# Nanobody variants against a Bacteroides ovatus Arm DNA-binding domain-containing protein

Target sequence: MRQTFSLLFFLKKRQNHMEGLHPIMVRITINGESTEVSTGQKSLIANWNIRLHQCVGSSAKQTNLFLKSIRFRLNQIYYQQTLYGQMTTSKKVRDTFTGADKKCIIYYRYLNCIMRV

Starting nanobody (VHH): QVQLVESGGGSVQAGGSLRLSCAASGSTSDDYLMAWFRQAPGKGREGVAVIGSAPYVRDAVKGRFTISQDNAKNTLYLQMNSLKPEDTAMYYCAAIRVAYSGASGGGASGFDYWGQGTQVTVSS

Computed backbone of the complex, before any changes:
């Protein structure tokens, strides 16, 4: 059986638009079923390229490197969970990601960690 | 395109050790996930270990096998200790590019690039 897996980074628009910063989210879709999780990063709408799914502008490089690391980690989790050809779900991938991020955030917040959940 | 070449296979008695190597060449970058698969006679290819930012091995070989990577030499390794006759298989190095979404499949069907394989034979 061929399982599908895709990731999409997007801005979660807020009803209050005055400050302009919007959370960057990642949508994890496996076999048509999706879940969304925060990247811990934010962007102005004007600095977000919908087609490229990344930031643009003067400070985009650091944010985009962080998003790339999240993409890589989510792919690694997916392939770990399907290593024997078994199925997984967007919720299982998310739970592993947030569990590892929770442990990282707790340790790195005490030790100046920059990752967010 | 990336090209993968395995080496380090051979015959060993149970309890022995082997270290497999996979040389990667071509358009290599940090956008690839690397993995080891194995195929015993009459069976499908099964995943053994995958490495990205961190290593992972399947439960059946945890504590015996270690996956690692030397980015300076573009080489993937599989250290196999305490080998058992059930580890006898053709071992394959595999890779997939993960720059954007679009990955599909699980296990072996999710990987696009493959080496030729190296035989590991463990006698009792």
């Amino acid at each position: 059986m061929r399982q599908t897996f895709s990731l999409l980074f997007f801005l979660k628009k807020r009803q209050n638009h005055m400050e302009g910063l919007h959370p960057i989210m990642v949508r994890i879709t496996i076999n048509g079923e999706s879940t969304e999780v925060s990247t811990g990063q934010k962007s102005l709408i004007a600095n977000w390229n919908i087609r490229l799914h990344q930031c643009v502008g003067s400070s985009a490089k650091q944010t985009n490197l962080f998003l790339k690391s999240i993409r890589f980690r989510l792919n690694q989790i997916y392939y770990q969970q399907t290593l024997y050809g078994q199925m997984t779900t967007s919720k299982k991938v998310r739970d592993t990601f947030t569990g590892a991020d929770k442990k990282c955030i707790i340790y790195y917040r005490y030790l100046n960690c920059i990752m967010r959940v | 395109q990336v090209q993968l070449v395995e080496s380090g296979g051979g015959s060993v008695q149970a309890g022995g050790s082997l270290r497999l190597s996979c040389a990667a060449s071509g358009s290599t970058s940090d956008d690839y996930l690397m993995a080891w698969f194995r195929q015993a006679p009459g069976k499908g290819r099964e995943g053994v270990a995958v490495i990205g930012s961190a290593p992972y091995v399947r439960d059946a070989v945890k504590g015996r096998f270690t996956i690692s990577q030397d980015n300076a030499k573009n080489t993937l390794y599989l250290q196999m200790n305490s080998l058992k006759p059930e580890d006898t298989a053709m071992y394959y190095c595999a890779a997939i590019r993960v720059a954007y979404s679009g990955a599909s499949g699980g296990g072996a069907s999710g990987f696009d690039y493959w080496g030729q394989g190296t035989q590991v034979t463990v006698s009792s």

The site on this Arm DNA-binding domain-containing protein comprised a helix bearing K68, R71, F72, N75, Q76, Y79, Q80 and T82, the following loop around L83 and Y84, and an N-terminal strand spanning Q3 to L7.

All structures and outcomes were computed rather than measured, with each variant judged by how a structure prediction model scored its interface. Numbering is sequential along each chain, not an antibody scheme. Substituted positions always belong to the binder.

## 1. Positions 33 and 109

The first variant changed L to F at position 33 and S to N at position 109. In CDR1, L33 had nestled against target F72, N75, Q76 and Y79, while S109 in CDR3 grazed target R2.

It greatly underperformed the start in silico and could not be placed reliably. The ring may have been too large for that patch of helix, though neither substitution was tested alone. The start remained the working design.

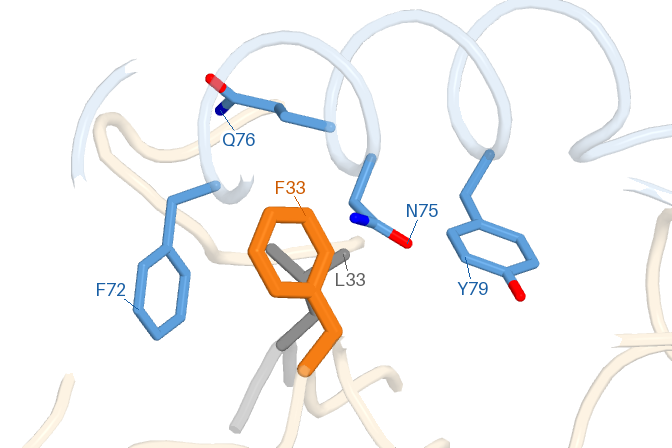
L to F at position 33, with the old side chain gray, the new one orange, and target F72, N75, Q76 and Y79 blue. The close-ups each come from a single predicted structure, whose polar contacts are dashed; the description keeps to bonds found in a majority of the models.

## 2. Positions 33 and 101

Next came L to W at position 33, facing the same helix, and S to Y at position 101, where serine had rested on target S6.

This variant was far inferior by the score, with no dependable pose. A second aromatic at position 33 again suggested crowding, although the tyrosine could have contributed.

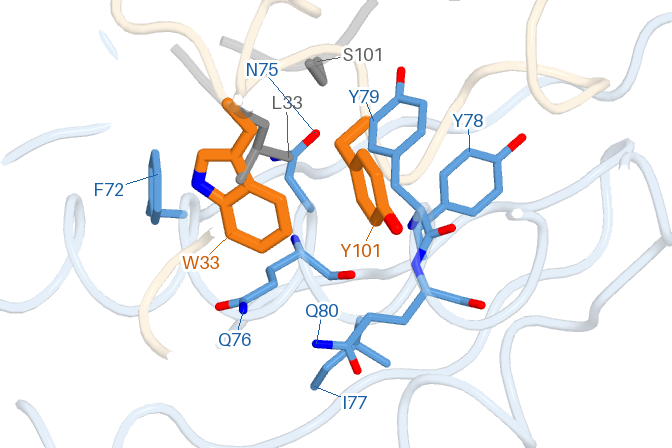
L to W at position 33 and S to Y at position 101, overlaid on the earlier pose, with target F72 and N75 through Q80.

## 3. Positions 58, 59, 101 and 105

This variant combined R to M at position 58, D to Y at 59, S to M at 101 and G to N at 105. Binder R58 and D59 had engaged target Y84 through packing and a backbone hydrogen bond, respectively. S101 had contacted target S6, and G105 had brushed target Q3 and Y78.

The set was predicted to destabilize the complex severely. No reliable pose emerged, so disruption around target Y84 was only a possibility.

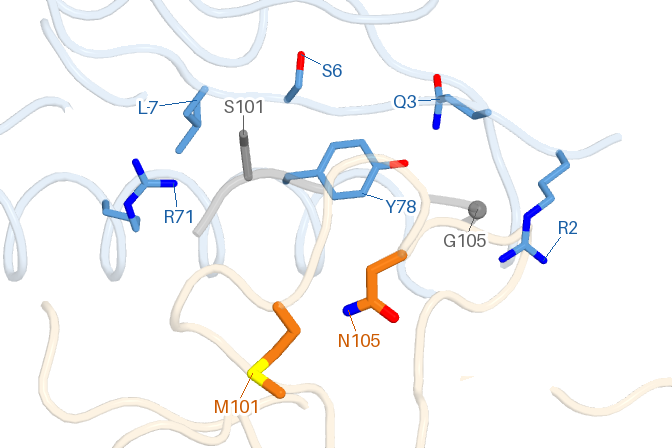
S to M at position 101 and G to N at 105, overlaid on the earlier pose, with target R2, Q3, S6, L7, R71 and Y78.

## 4. Positions 96 and 100

CDR3 received I to V at position 96 and Y to G at position 100. The old side chains had leaned on target Y79 and R71, respectively.

The variant outperformed the start in silico and became the working design. V96 retained target Y79, while G100 scarcely reached target R71. Binder V98 gained packing with target Y79, binder A103 with target F5, and binder S101 formed a main-chain hydrogen bond with target L7. The smaller residues plausibly let CDR3 settle alongside the strand.

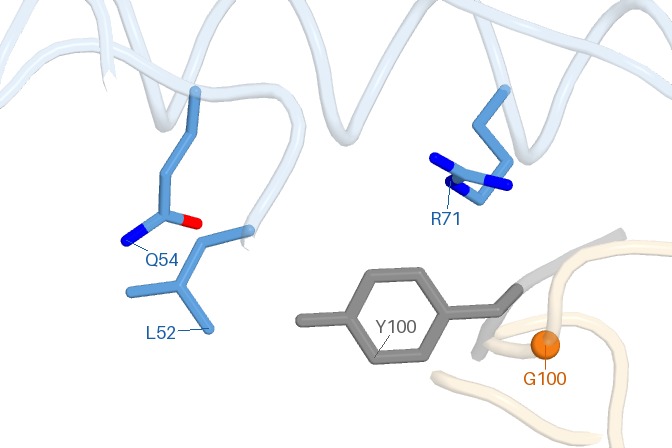
Y to G at position 100, with target L52, Q54 and R71.

## 5. Positions 30, 98, 107 and 110

The substitutions were D to G at position 30, V to K at 98, G to D at 107 and G to L at 110. D30 had grazed target F72, and V98 had covered target F72, N75 and Y79. G107 and G110 had made backbone hydrogen bonds to target T82 and Y79, respectively.

By the score, the variant was far inferior, and its placement was uncertain. Burying lysine among aromatics or adding side chains to closely fitted glycines could each have been costly.

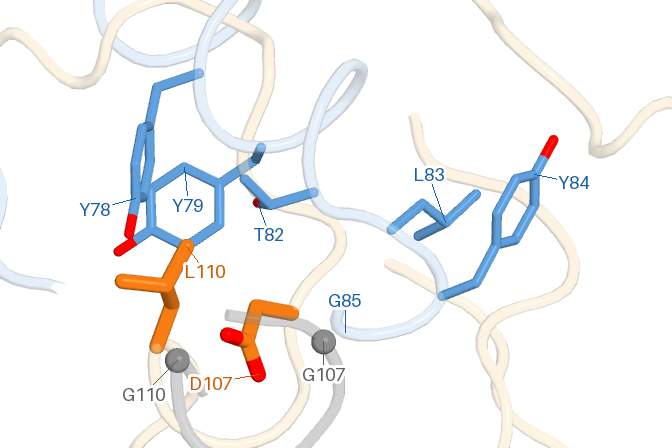
G to D at position 107 and G to L at 110, overlaid on the earlier pose, with target Y78, Y79 and T82 through G85.

## 6. Positions 58 and 109

R to V at position 58 accompanied S to W at position 109. R58 had lain against target Y84, and S109 had shared a backbone hydrogen bond with target R2.

The pair underperformed badly in silico. V58 met target L83 and Y84, and W109 met target G85, but the nanobody shifted and lost the contacts gained in variant 4. New local packing apparently could not repay the disturbance to CDR3.

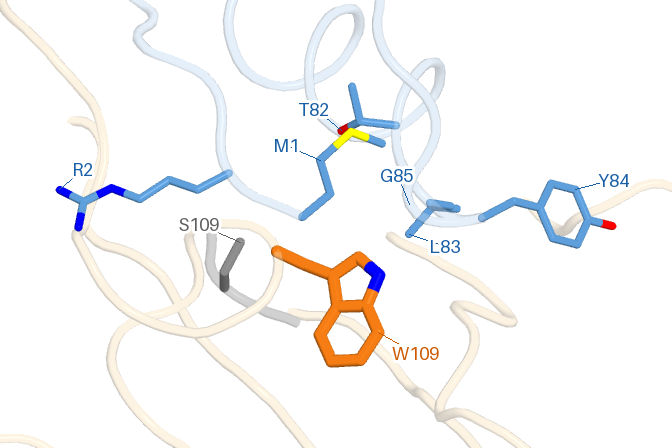
S to W at position 109, with target M1, R2 and T82 through G85.

## 7. Positions 52 and 98

This variant changed G to Y at position 52 and V to A at position 98. G52 had skimmed target F72 and Q76, while V98 sat against target F72, N75 and Y79.

Strong destabilization was predicted, without a trustworthy pose. Tyrosine may have lacked room, and alanine may have left the aromatic patch poorly covered.

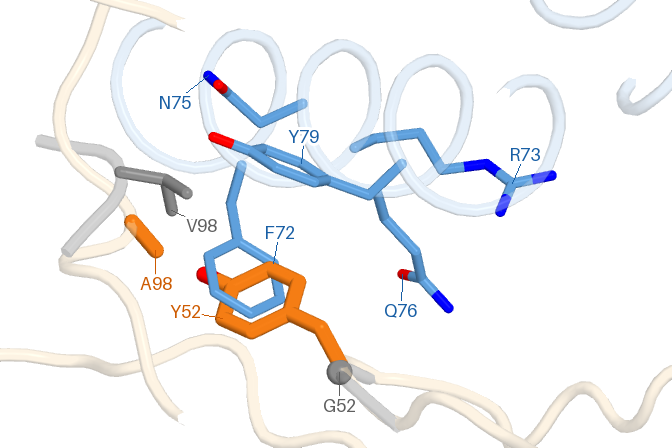
G to Y at position 52 and V to A at 98, overlaid on the earlier pose, with target F72, R73, N75, Q76 and Y79.

## 8. Positions 53, 96, 101 and 103

S to Q at position 53 joined V to D at 96, S to G at 101 and A to G at 103. S53 had hydrogen-bonded to target Q76, and V96 had contacted target Y79. S101 and A103 had paired with the backbone of target L7 and F5, respectively, with A103 also packing there.

The result was far inferior by the score and had no convincing pose. A carboxylate against target Y79 and a floppier CDR3 were both plausible causes.

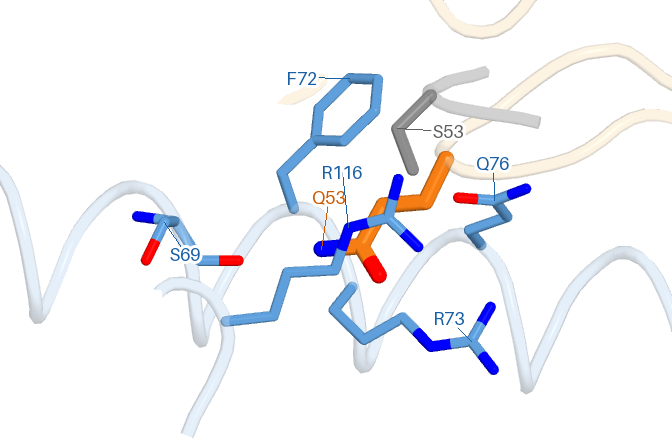
S to Q at position 53, overlaid on the earlier pose, with target S69, F72, R73 and Q76.

## 9. Positions 30, 56, 59 and 101

The variant carried D to E at position 30, Y to I at 56, D to L at 59 and S to A at 101. Y56 had rested on target Q80 and L83, and S101 had bonded to the backbone of target L7. D30 and D59 had only grazed target F72 and Y84, respectively.

It underperformed in silico. I56 contacted target Q76 instead, and binder S53 lost its hydrogen bonds there. A101 gave up the strand bond, binder V98 left target Y79, E30 had no stable partner, and L59 stayed marginal. The loss probably reflected erosion along both helix and strand.

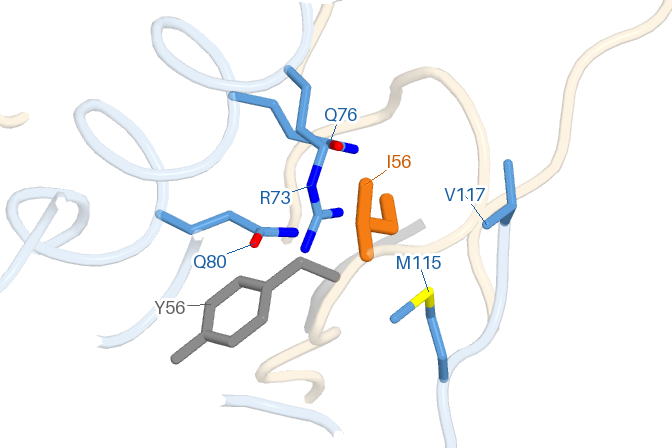
Y to I at position 56, with the old binder overlaid on the new pose near target R73, Q76 and Q80.

## 10. Positions 103 and 107

A to L at position 103 was paired with G to T at position 107. The old residues had made main-chain hydrogen bonds with target F5 and T82, respectively.

The pair was predicted to destabilize the complex greatly. The pose moved, both bonds disappeared, and binder G105 lost its bonds to target Q3 and Y78. Both new residues merely brushed the target's N-terminal segment. Added bulk likely prevented the backbones from approaching closely.

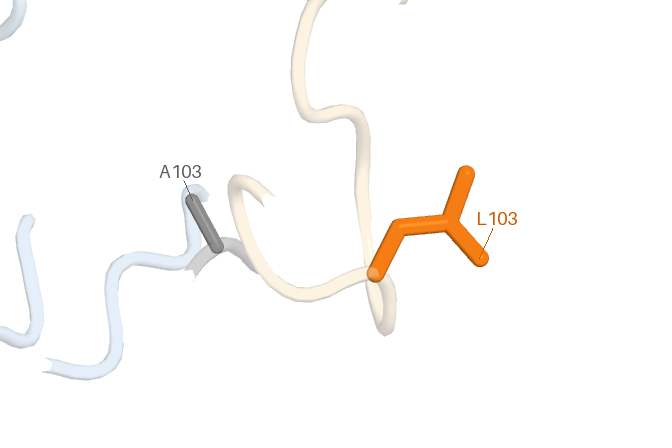
A to L at position 103, with the old binder overlaid on the new pose.

## 11. Positions 32, 100, 101 and 109

The substitutions were Y to L at position 32, G to S at 100, S to D at 101 and S to G at 109. Y32 and G100 had lightly touched target F72 and R71, while S101 and S109 made backbone hydrogen bonds to target L7 and R2.

The variant was inferior by the score. L32 and S100 remained peripheral, but both bonds vanished, as did binder D31's salt bridge to target K68 and binder V98's packing with target Y79. Looser seating of CDR3 was a likely contributor.

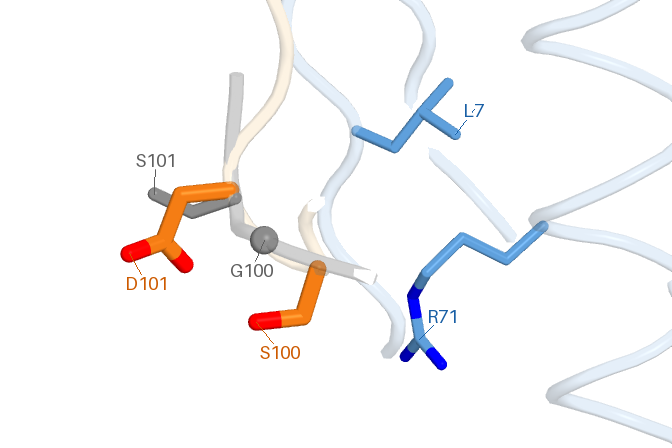
G to S at position 100 and S to D at 101, with target L7 and R71.

## 12. Positions 31 and 104

This variant changed D to G at position 31 and S to N at position 104. D31 had formed the salt bridge with target K68, and S104 a backbone hydrogen bond with target R2.

It roughly matched the working design in silico and was not adopted. N104 kept the bond, while G31 only grazed target F72. The salt bridge seemed dispensable, unless asparagine offset its loss.

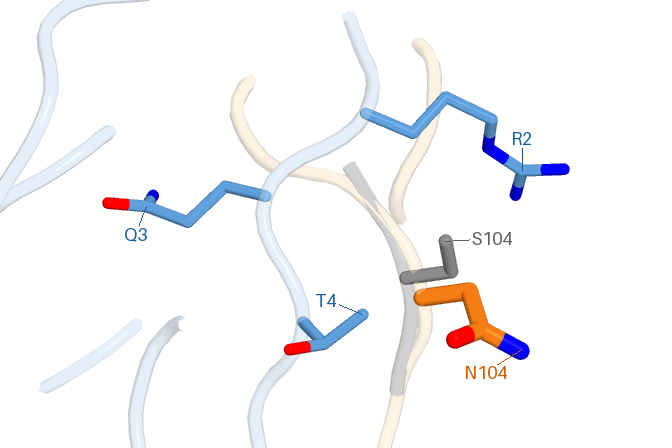
S to N at position 104, with target R2, Q3 and T4.

## 13. Positions 30, 33, 54 and 106

D to M at position 30 came with L to I at 33, A to G at 54 and G to P at 106. D30 had grazed target F72, and L33 had contacted target F72, Q76 and Y79. A54 had a backbone hydrogen bond to target Q76, and G106 had skimmed target Y78, T82 and G85.

Predicted to stabilize the complex, this became the working design. M30 spread across target K68, S69 and F72, I33 added target N75, and P106 settled on target G85, while G54 lacked a steady partner. Binder V98 traded target Y79 for R71, and pairing with target L7 and F5 passed from binder S101 and A103 to G100 and G102. Broader nonpolar packing may have helped, but no substitution was isolated.

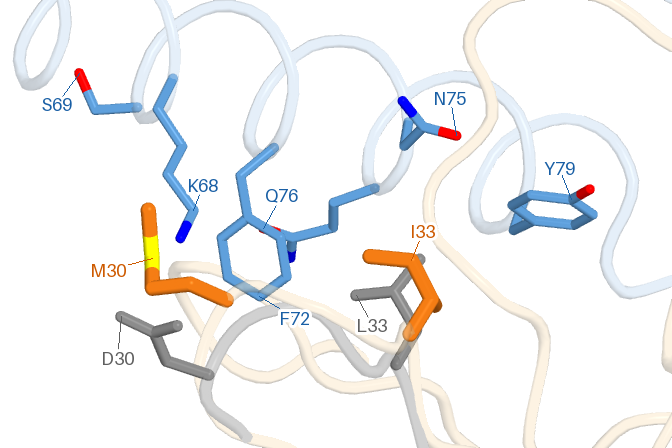
D to M at position 30 and L to I at 33, with target K68, S69, F72, N75, Q76 and Y79.

## 14. Positions 102 and 103

G to K at position 102 accompanied A to T at position 103. G102 had paired with the backbone of target F5, while A103 now only brushed target R2, Q3 and T4.

The variant was superior by the score and was carried forward. K102 preserved the pairing, and T103 packed against target R2 and T4. Both residues suit extended backbones, so together they may have steadied the strand.

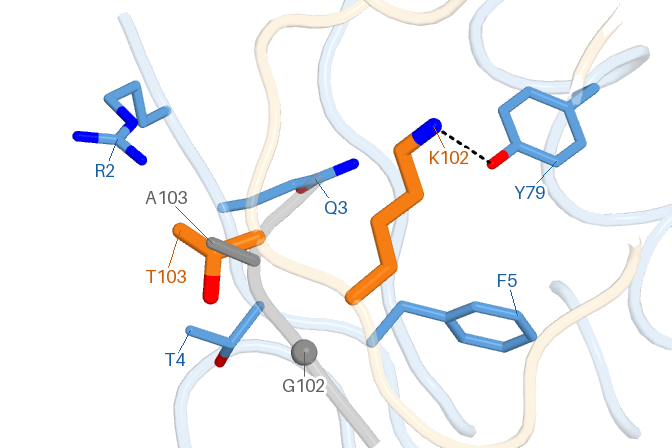
G to K at position 102 and A to T at 103, with target R2 through F5 and Y79.

## 15. Positions 31, 32, 53 and 111

The variant combined D to L at position 31, Y to R at 32, S to Y at 53 and F to Y at 111. D31 had bridged to target K68, and Y32 had grazed target F72. S53 had contacted target F72 and bonded to Q76, while F111 lay on target Y79.

It underperformed by a wide margin in silico. In a shifted pose, Y53 covered target F72, N75, Q76 and Y79, but binder M30 lost its packing, and L31, R32 and Y111 made little or no contact. The large Y53 may have displaced the binder by competing for the patch that binder I33 had occupied.

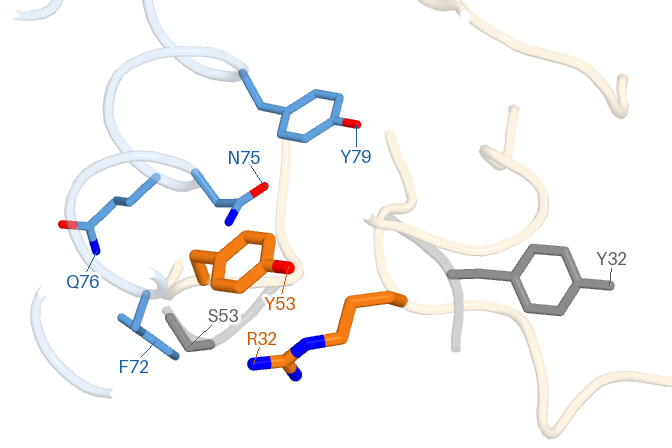
S to Y at position 53 and Y to R at 32, with the old binder overlaid on the new pose near target F72, N75, Q76 and Y79.

## 16. Positions 99 and 101

A to S at position 99 was paired with S to R at position 101. A99 had a backbone hydrogen bond to target N75, and S101 had rested on target S6.

The score was essentially unchanged, and the working design was retained. Both contacts persisted, while binder T103 exchanged packing for a hydrogen bond at target T4. These positions apparently tolerated larger polar side chains here.

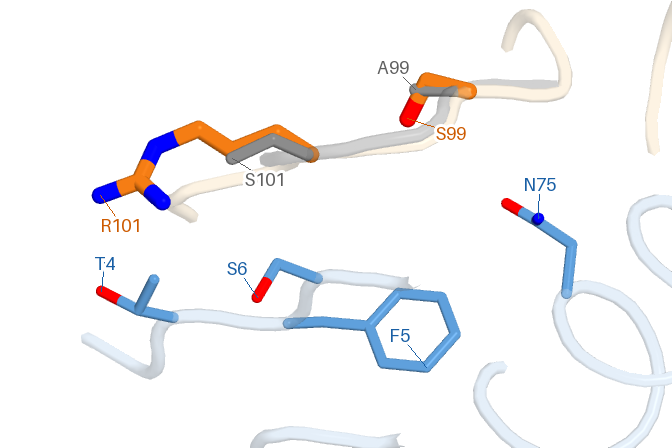
A to S at position 99 and S to R at 101, with target T4, F5, S6 and N75.

## The resulting design

Variant 14 was best overall and far outperformed the start in silico, with a confidently predicted interface. It carried M30, I33, G54, V96, G100, K102, T103 and P106.

Final sequence: QVQLVESGGGSVQAGGSLRLSCAASGSTSMDYIMAWFRQAPGKGREGVAVIGSGPYVRDAVKGRFTISQDNAKNTLYLQMNSLKPEDTAMYYCAAVRVAGSKTSGPGASGFDYWGQGTQVTVSS

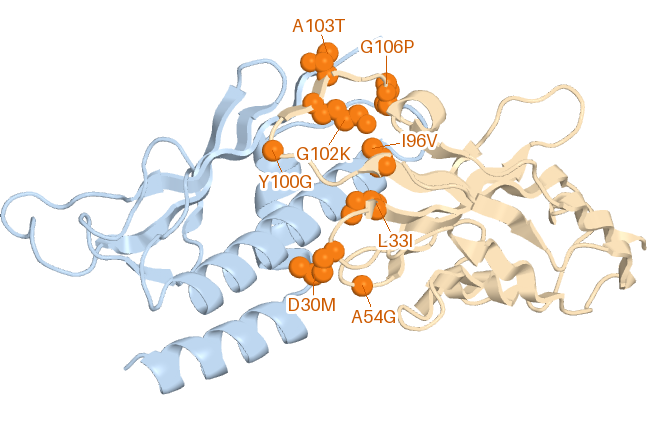
The final complex, with the target pale blue, the binder pale orange and side chains that differ from the start as orange spheres.

## What the predictions favored

Against the target helix around F72 and Y79, the predictions favored moderate aliphatic side chains at binder positions 33, 96 and 98, flanked by M30 and F111. A small binder S53 suited target Q76, while binder Y56 and R58 covered target Q80, L83 and Y84.

Along the target strand, they favored an extended CDR3, with binder G100, K102 and S104 pairing through the backbone with target L7, F5 and Q3, and binder T103 adding packing. Binder P106 and G107 fitted around target T82.

Disfavored variants put aromatics at binder positions 33, 52 or 53, charges at 96 or 98, or side chains at 107, or replaced Y56, R58 or S109. Because substitutions always came in groups, these assignments remained inferences. Overall, the predictions favored added packing only when the existing hold on both helix and strand survived.